# Designing a small binder for a Porphyromonas acyltransferase

A tyrosine, with a ring to pack against and a hydroxyl for hydrogen bonding, stands among the loops of this site on a Porphyromonas acyltransferase. Our binder is a helical miniprotein of 78 residues. All structures and binding effects here are computed predictions, not experimental findings.

Target: MKCYFDDLCVKEMLVEEDVTISYGVYFASHGTHQTHHKITIRKGAYIGTRATIIATEDIEIGENAIVGAMTLVNCSIPPNSTAVGVPCRIIKHKNDDTE

Starting binder: SMSPKEQELVKEFKELAKEEGPTAAEAYAVKEADSPKEMALLIELMKEMLEKASGEEAELIAMMIEDLEDRLAELEAS

Predicted starting complex, target first:
């Protein structure tokens, strides 16, 4: 696992089992009033290369969620969903009938 | 020849790459490829995309290929 942590938020992160964090992922927890937000990554989630997770509020990346490469995550990602883009959006696959 | 699932994977991967970009196609491969053969097929498609890319996009696609190769190794080990 080769990722980068903002020194302001390193201790505000929970990562559950079977999580994949790809190379170059950056985590930050920022508040405009000196608040620190939690980043929780639930079981089985996948975070693609060079994605950026910016917690301006508490963020949960749900079970088996997939964050695509270079994605800017600025909100919680539902379980079993796929997020891509800057800023991120949830995309649907043709046979995506599981929630 | 490809199985019906392999045919669907290739088709959907290409559609996502065209409509949403390479990062969506990579995410699809992570989600839907369940065997070494399936993953290897999609990695080859991403290598074709790399051949046509340049600059930062090529660097990103190369990194995505490395991630999928690691996933392939995991599938082979199981």
């Amino acid at each position: 696992m080769k990722c980068y942590f903002d020194d302001l938020c390193v201790k505000e992160m929970l990562v559950e089992e079977d999580v994949t964090i790809s190379y170059g992922v950056y985590f930050a927890s920022h508040g405009t009033h000196q608040t620190h937000h939690k980043i929780t990554i639930r079981k089985g989630a996948y975070i693609g290369t060079r994605a950026t997770i910016i917690a301006t509020e508490d963020i949960e990346i749900g079970e088996n969620a997939i964050v695509g490469a270079m994605t800017l995550v600025n909100c919680s990602i539902p379980p079993n969903s796929t997020a891509v883009g800057v800023p991120c959006r949830i995309i649907k696959h043709k046979n995506d009938d599981t929630e | 020849s490809m199985s019906p699932k392999e045919q669907e994977l290739v088709k959907e991967f290409k559609e996502l790459a065209k409509e949403e970009g390479p990062t969506a196609a990579e995410a699809y491969a992570v989600k839907e490829a369940d065997s070494p053969k399936e993953m290897a097929l999609l990695i080859e498609l991403m290598k074709e995309m790399l051949e046509k890319a340049s600059g930062e996009e090529a660097e990103l696609i190369a990194m995505m290929i490395e991630d999928l190769e690691d996933r392939l190794a995991e599938l082979e080990a199981s």

Each step makes substitutions in the baseline, the best design so far.

## Step 1: E8I + V30I

If we introduce E8I + V30I, does binding go down?

Prediction: No, it holds about steady.

Binder Glu8 only grazes target Asn95, and isoleucine finds no lasting partner. Binder Ile30 rests against target Tyr46 and Ile66, as valine does. The baseline stays.

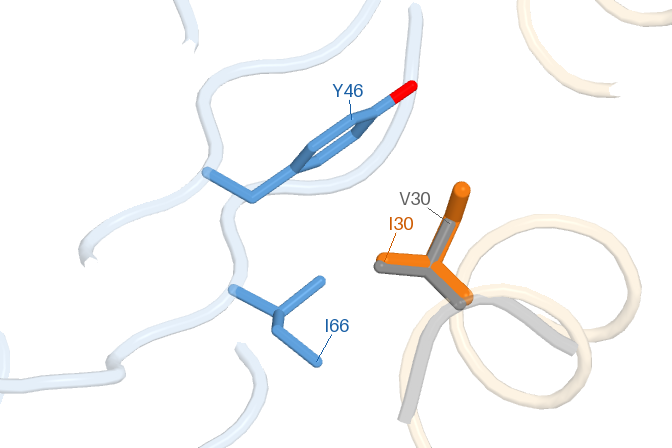
V30I beside target Tyr46 and Ile66, with the old side chain gray, the new orange and the target blue. Here and below, any dashes link polar atoms that lie close in one sampled model; only those that persist from model to model count as bonds in the text.

## Step 2: K31N + L60Q

Is K31N + L60Q expected to enhance or reduce affinity?

Prediction: Reduce it.

Binder Lys31 lies against target Ile66 and His93 and salt-bridges to Asp96, while binder Leu60 touches target Met70. Asparagine lacks lysine's reach and charge, but the variant cannot be placed reliably, leaving the cause open. We keep neither substitution.

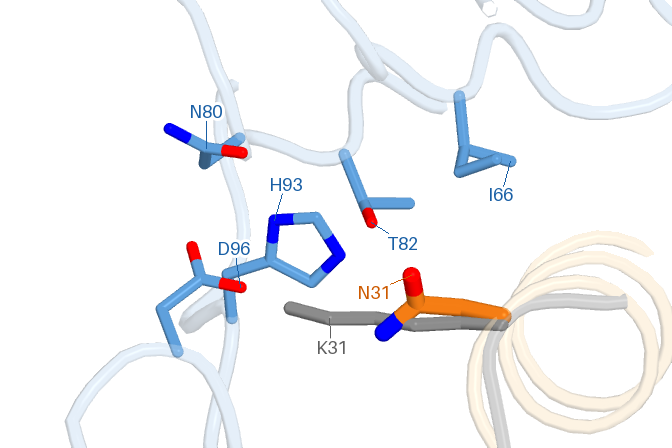
K31N near target Ile66, His93 and Asp96.

## Step 3: T23S + V30I

Is T23S + V30I worth pursuing?

Prediction: Yes, it binds better.

Both helix 2 positions keep their target partners: Ala69 for Ser23, Tyr46 and Ile66 for Ile30. Binder Glu12 loses its salt bridge to target Lys94. These contacts do not explain the gain, and neither substitution is tested alone. Both enter the baseline.

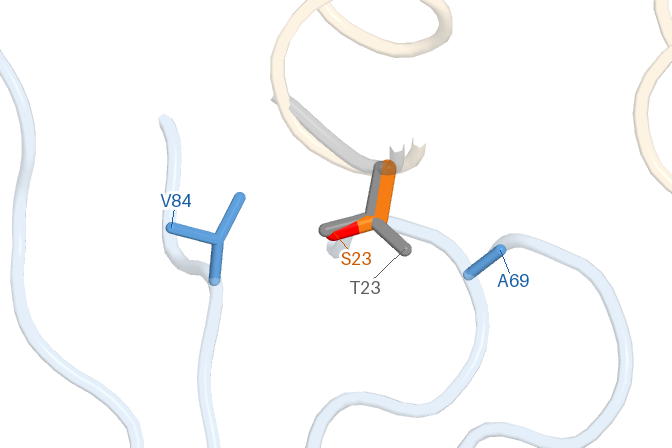
T23S beside target Ala69 and Val84.

## Step 4: E32Y + R71V

Which tag fits E32Y + R71V: better, worse or tie?

Prediction: Worse.

Binder Tyr32 replaces a like-charge encounter with target Asp96 by a hydrogen bond, and touches His93. Binder Val71 settles against target Tyr46, which arginine only skims. However, binder Glu26 loses its hydrogen bond to Tyr46, and Lys31 leaves His93. Those losses may outweigh the gains, and the baseline stands.

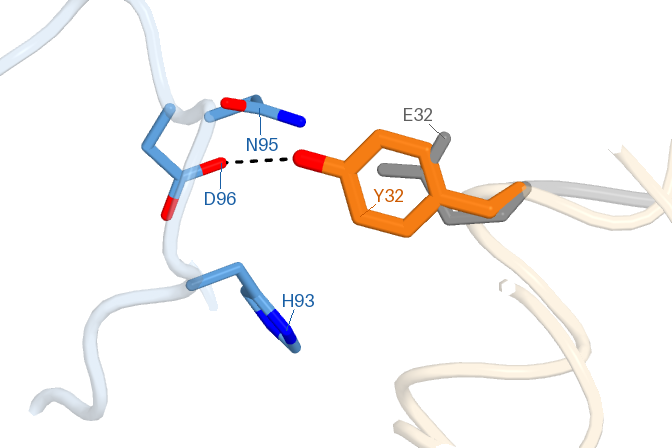
E32Y near target His93, Asn95 and Asp96.

## Step 5: E26H

Does E26H bind more strongly or more weakly than the baseline?

Prediction: More weakly.

Binder Glu26, on helix 2, hydrogen-bonds to target Tyr46 and the Ala69 backbone. Histidine leaves the binding position uncertain; its ring probably cannot bridge both partners as a carboxylate does. Glutamate stays.

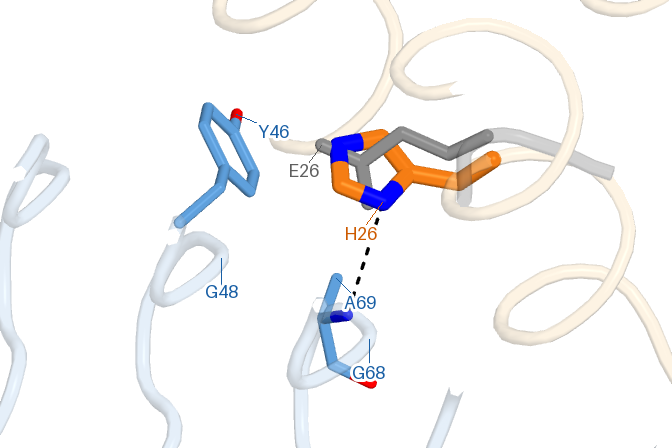
E26H near target Tyr46 and Ala69.

## Step 6: L60Q

If we introduce L60Q alone, does binding drop?

Prediction: No, it rises greatly.

On helix 4, Leu60 touches target Arg50 and Met70, whereas glutamine touches only Met70. Binder Met63 now reaches Met70 too, though Lys31 leaves target His93. A polar side chain may suit the neighborhood of Arg50, but the contacts hardly explain so large a gain. We keep Gln60. The result casts suspicion on K31N in step 2, although the baseline differs.

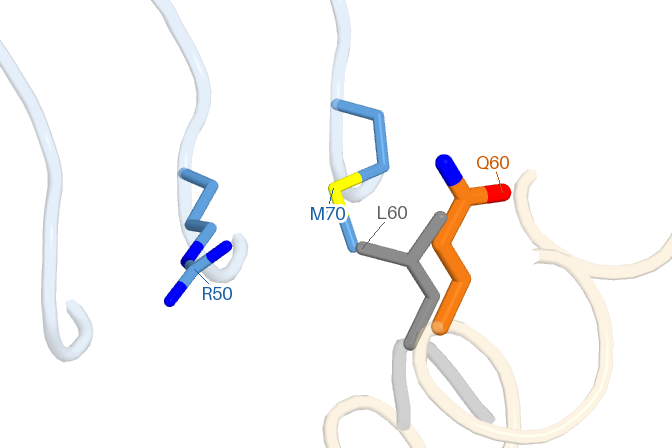
L60Q beside target Arg50 and Met70.

## Step 7: S23F

Should S23F enhance or reduce affinity?

Prediction: Reduce it sharply.

Binder Ser23 sits against target Ala69. With phenylalanine no dependable arrangement emerges, plausibly because the ring needs more room than this spot offers. Serine remains.

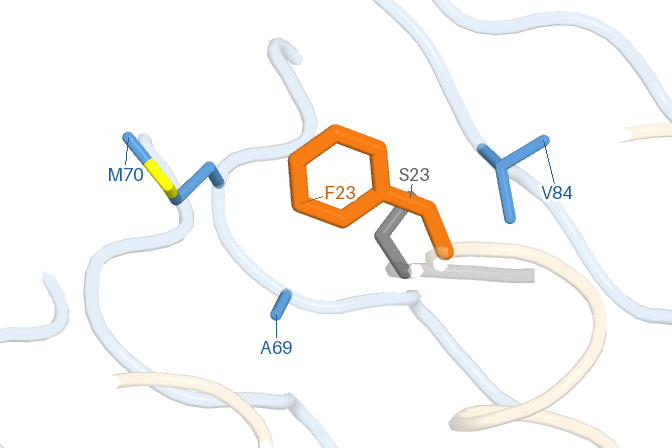
S23F near target Ala69, Met70 and Val84.

## Step 8: M63D

Is M63D worth pursuing?

Prediction: Not for binding, which is about unchanged.

Binder Met63 lies across target Thr49, Arg50 and Met70. Aspartate keeps Thr49 and salt-bridges to Arg50. Binder Met64 picks up Met70, and Lys31 hydrogen-bonds to the target's Asn80 backbone. The new interactions seem to offset the lost packing. Met63 stays.

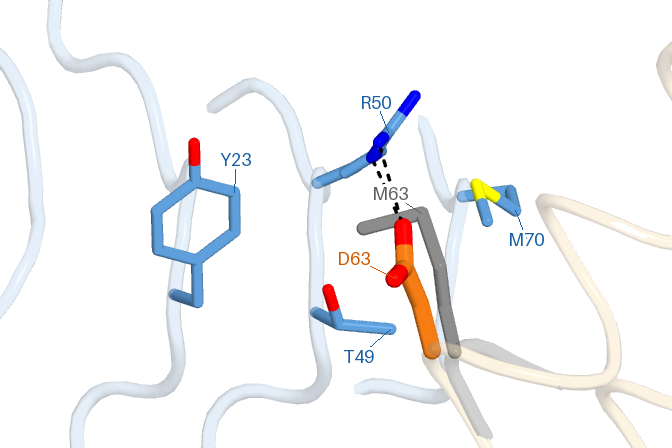
M63D beside target Thr49, Arg50 and Met70.

## Step 9: E26P + Q60S

Is E26P + Q60S better, worse or a tie?

Prediction: Far worse.

Proline cannot supply binder Glu26's hydrogen bonds and may distort helix 2, while serine may fall short of Gln60's partner, target Met70. With no trustworthy placement, we cannot divide the blame. Both are dropped.

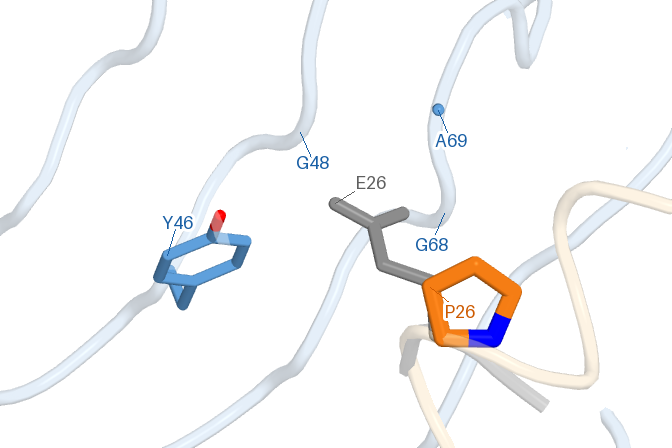
E26P near target Tyr46 and Ala69.

## Step 10: L16M

Is L16M a stronger or weaker binder than the baseline?

Prediction: Stronger.

On helix 1, leucine only brushes target His93, but the longer, flexible methionine lies against it. Binder Lys31 regains His93, and Ala24 meets target Val84. Fuller packing is the likely benefit, and Met16 joins the baseline.

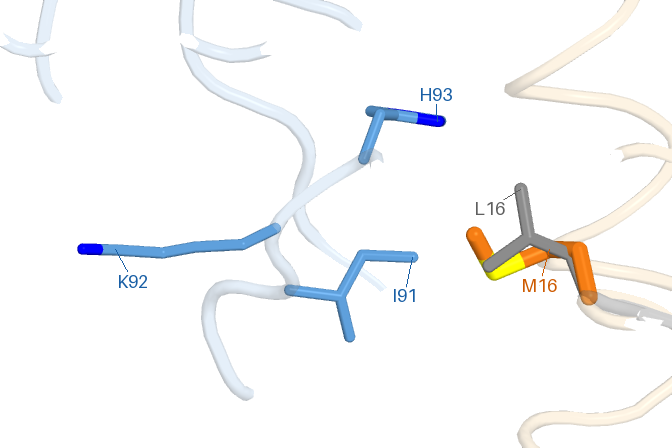
L16M near target Ile91, Lys92 and His93.

## Step 11: L45A + D67E

If we make L45A + D67E, does binding go down?

Prediction: Yes, steeply.

Binder Asp67, on helix 4, hydrogen-bonds to target Ser22, Tyr46 and the Thr49 backbone. Glutamate retains only Ser22, suggesting that length matters as well as charge. Binder position 45 has no steady target contact either way, but alanine could weaken helix 3's packing within the fold. Neither is kept.

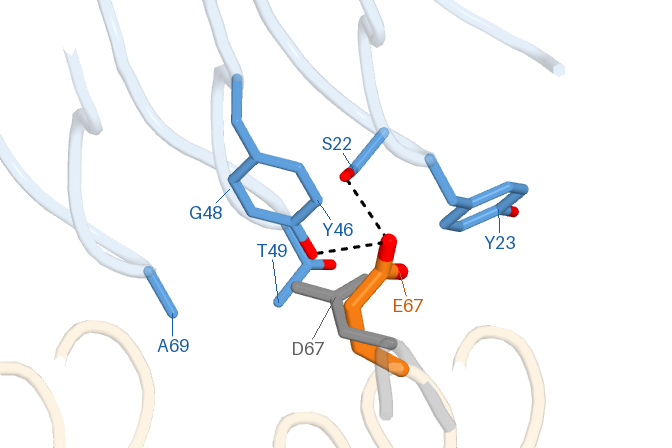
D67E among target Ser22, Tyr46 and Thr49.

## Step 12: E20M + Y28A

Do we expect E20M + Y28A to enhance or reduce affinity?

Prediction: Reduce it greatly.

Binder Met20 trades the salt bridge with target Arg89 for contact with Ile91. Binder Ala28 loses the tyrosine's packing against target His93. Either loss could matter, and we retain the baseline.

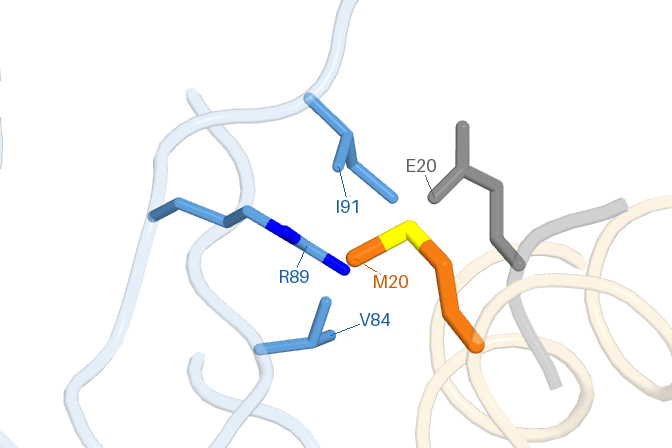
E20M near target Val84, Arg89 and Ile91.

## Step 13: E26I + Y28L

Is E26I + Y28L worth taking further?

Prediction: No, it binds far worse.

Isoleucine cannot make binder Glu26's side-chain hydrogen bonds, and leucine removes the ring that meets target His93. The complex is too uncertain to show new contacts. This fits a need for glutamate, without isolating it. Both are discarded.

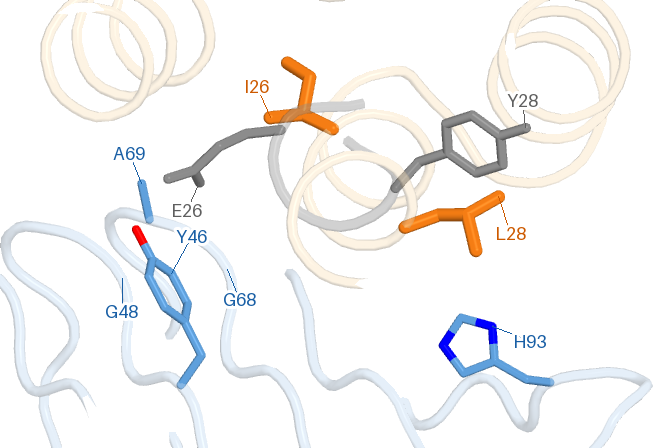
E26I + Y28L near target Tyr46, Ala69 and His93.

## Step 14: E20D

How should we tag E20D: better, worse or tie?

Prediction: Worse.

Binder Asp20 preserves the salt bridge to target Arg89, yet binder Lys31 loses its bridge to target Asp96. Perhaps the shorter acid shifts the binder to reach its partner. Glu20 stays.

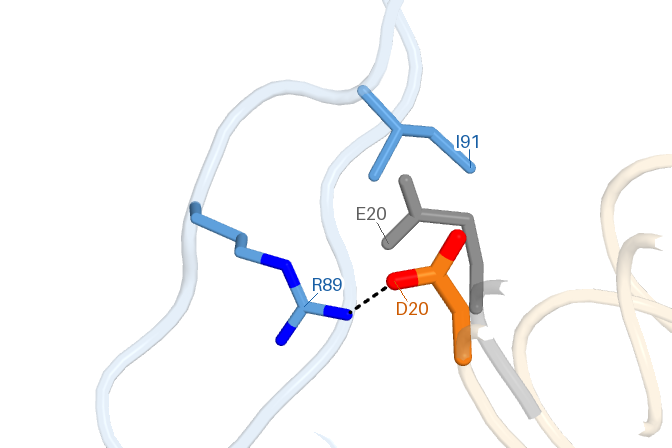
E20D beside target Arg89 and Ile91.

## Step 15: Y28W + M63N

Does Y28W + M63N strengthen or weaken binding?

Prediction: It weakens it greatly.

Binder Trp28 scarcely reaches target His93, and Asn63 only skims target Thr49 and Arg50. Binder Met16 gains target Ile91, but Lys31 loses its Asp96 salt bridge. Asparagine offers neither methionine's packing nor aspartate's charge, though tryptophan's bulk could equally be responsible. We keep neither.

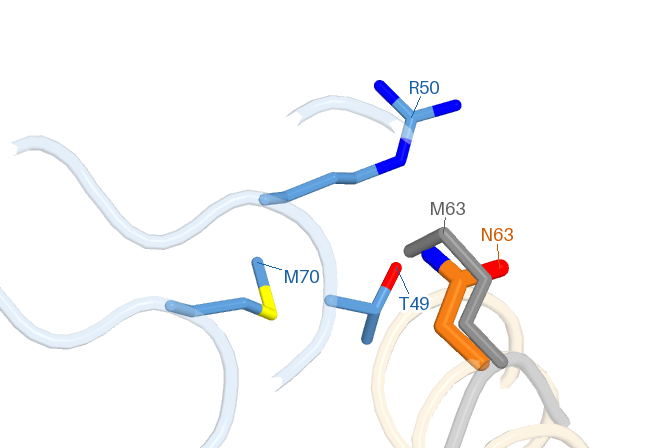
M63N near target Thr49, Arg50 and Met70.

## Step 16: K31F

If we introduce K31F, does binding fall?

Prediction: Yes, by a wide margin.

Phenylalanine could offer target Ile66 and His93 a nonpolar surface, but cannot pair with Asp96, and the model finds no convincing placement. As step 2 suggests, this position probably needs a slender, charged side chain. Lysine stays.

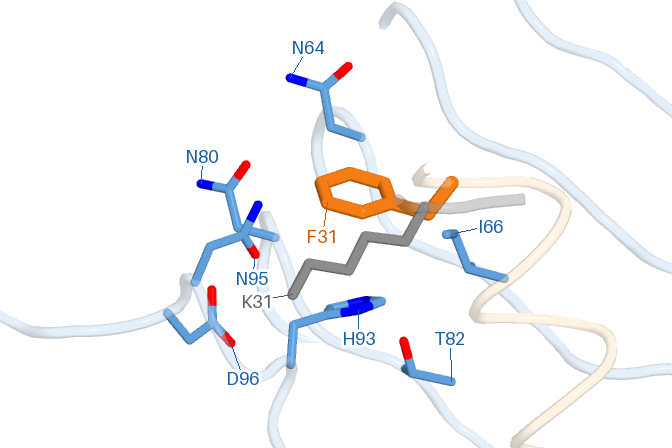
K31F among target Ile66, His93 and Asp96.

## What this target wants from a binder

The best design comes from step 10 and carries L16M + T23S + V30I + L60Q. It is predicted to bind far better than the start, with a confidently modelled interface.

Final binder: SMSPKEQELVKEFKEMAKEEGPSAAEAYAIKEADSPKEMALLIELMKEMLEKASGEEAEQIAMMIEDLEDRLAELEAS

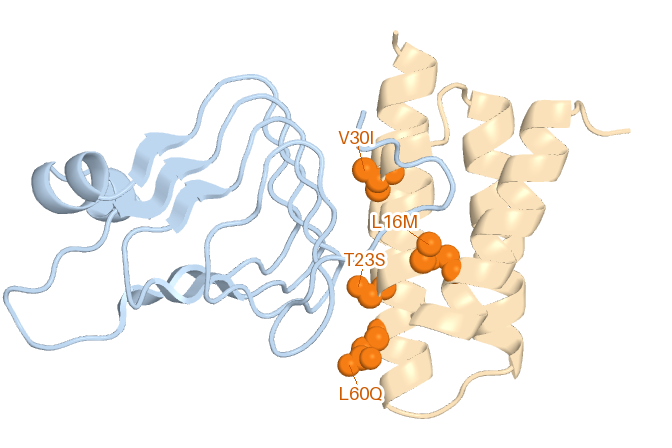
The final complex, with the target pale blue, the binder pale orange and the changed side chains as orange spheres.

The predictions favor two acids around target Tyr46: binder Glu26, which also bonds to the Ala69 backbone, and Asp67, which also bonds to Ser22 and the Thr49 backbone. Binder Ile30 packs against Tyr46 and Ile66, while position 23 suits a small residue, with serine hydrogen-bonding to the Ala69 backbone in the final model.

Around target His93, they favor binder Met16, Tyr28 and Lys31. Salt bridges join binder Lys31, Glu20 and Glu12 to target Asp96, Arg89 and Lys94, respectively. Near target Met70, binder position 60 prefers glutamine to leucine, and position 63 accepts methionine or aspartate.

They argue against bulk at binder position 23, replacing Glu26 or Lys31, and shortening Glu20. Lengthening Asp67 and replacing Tyr28 also look unfavorable, though those substitutions appear only alongside others.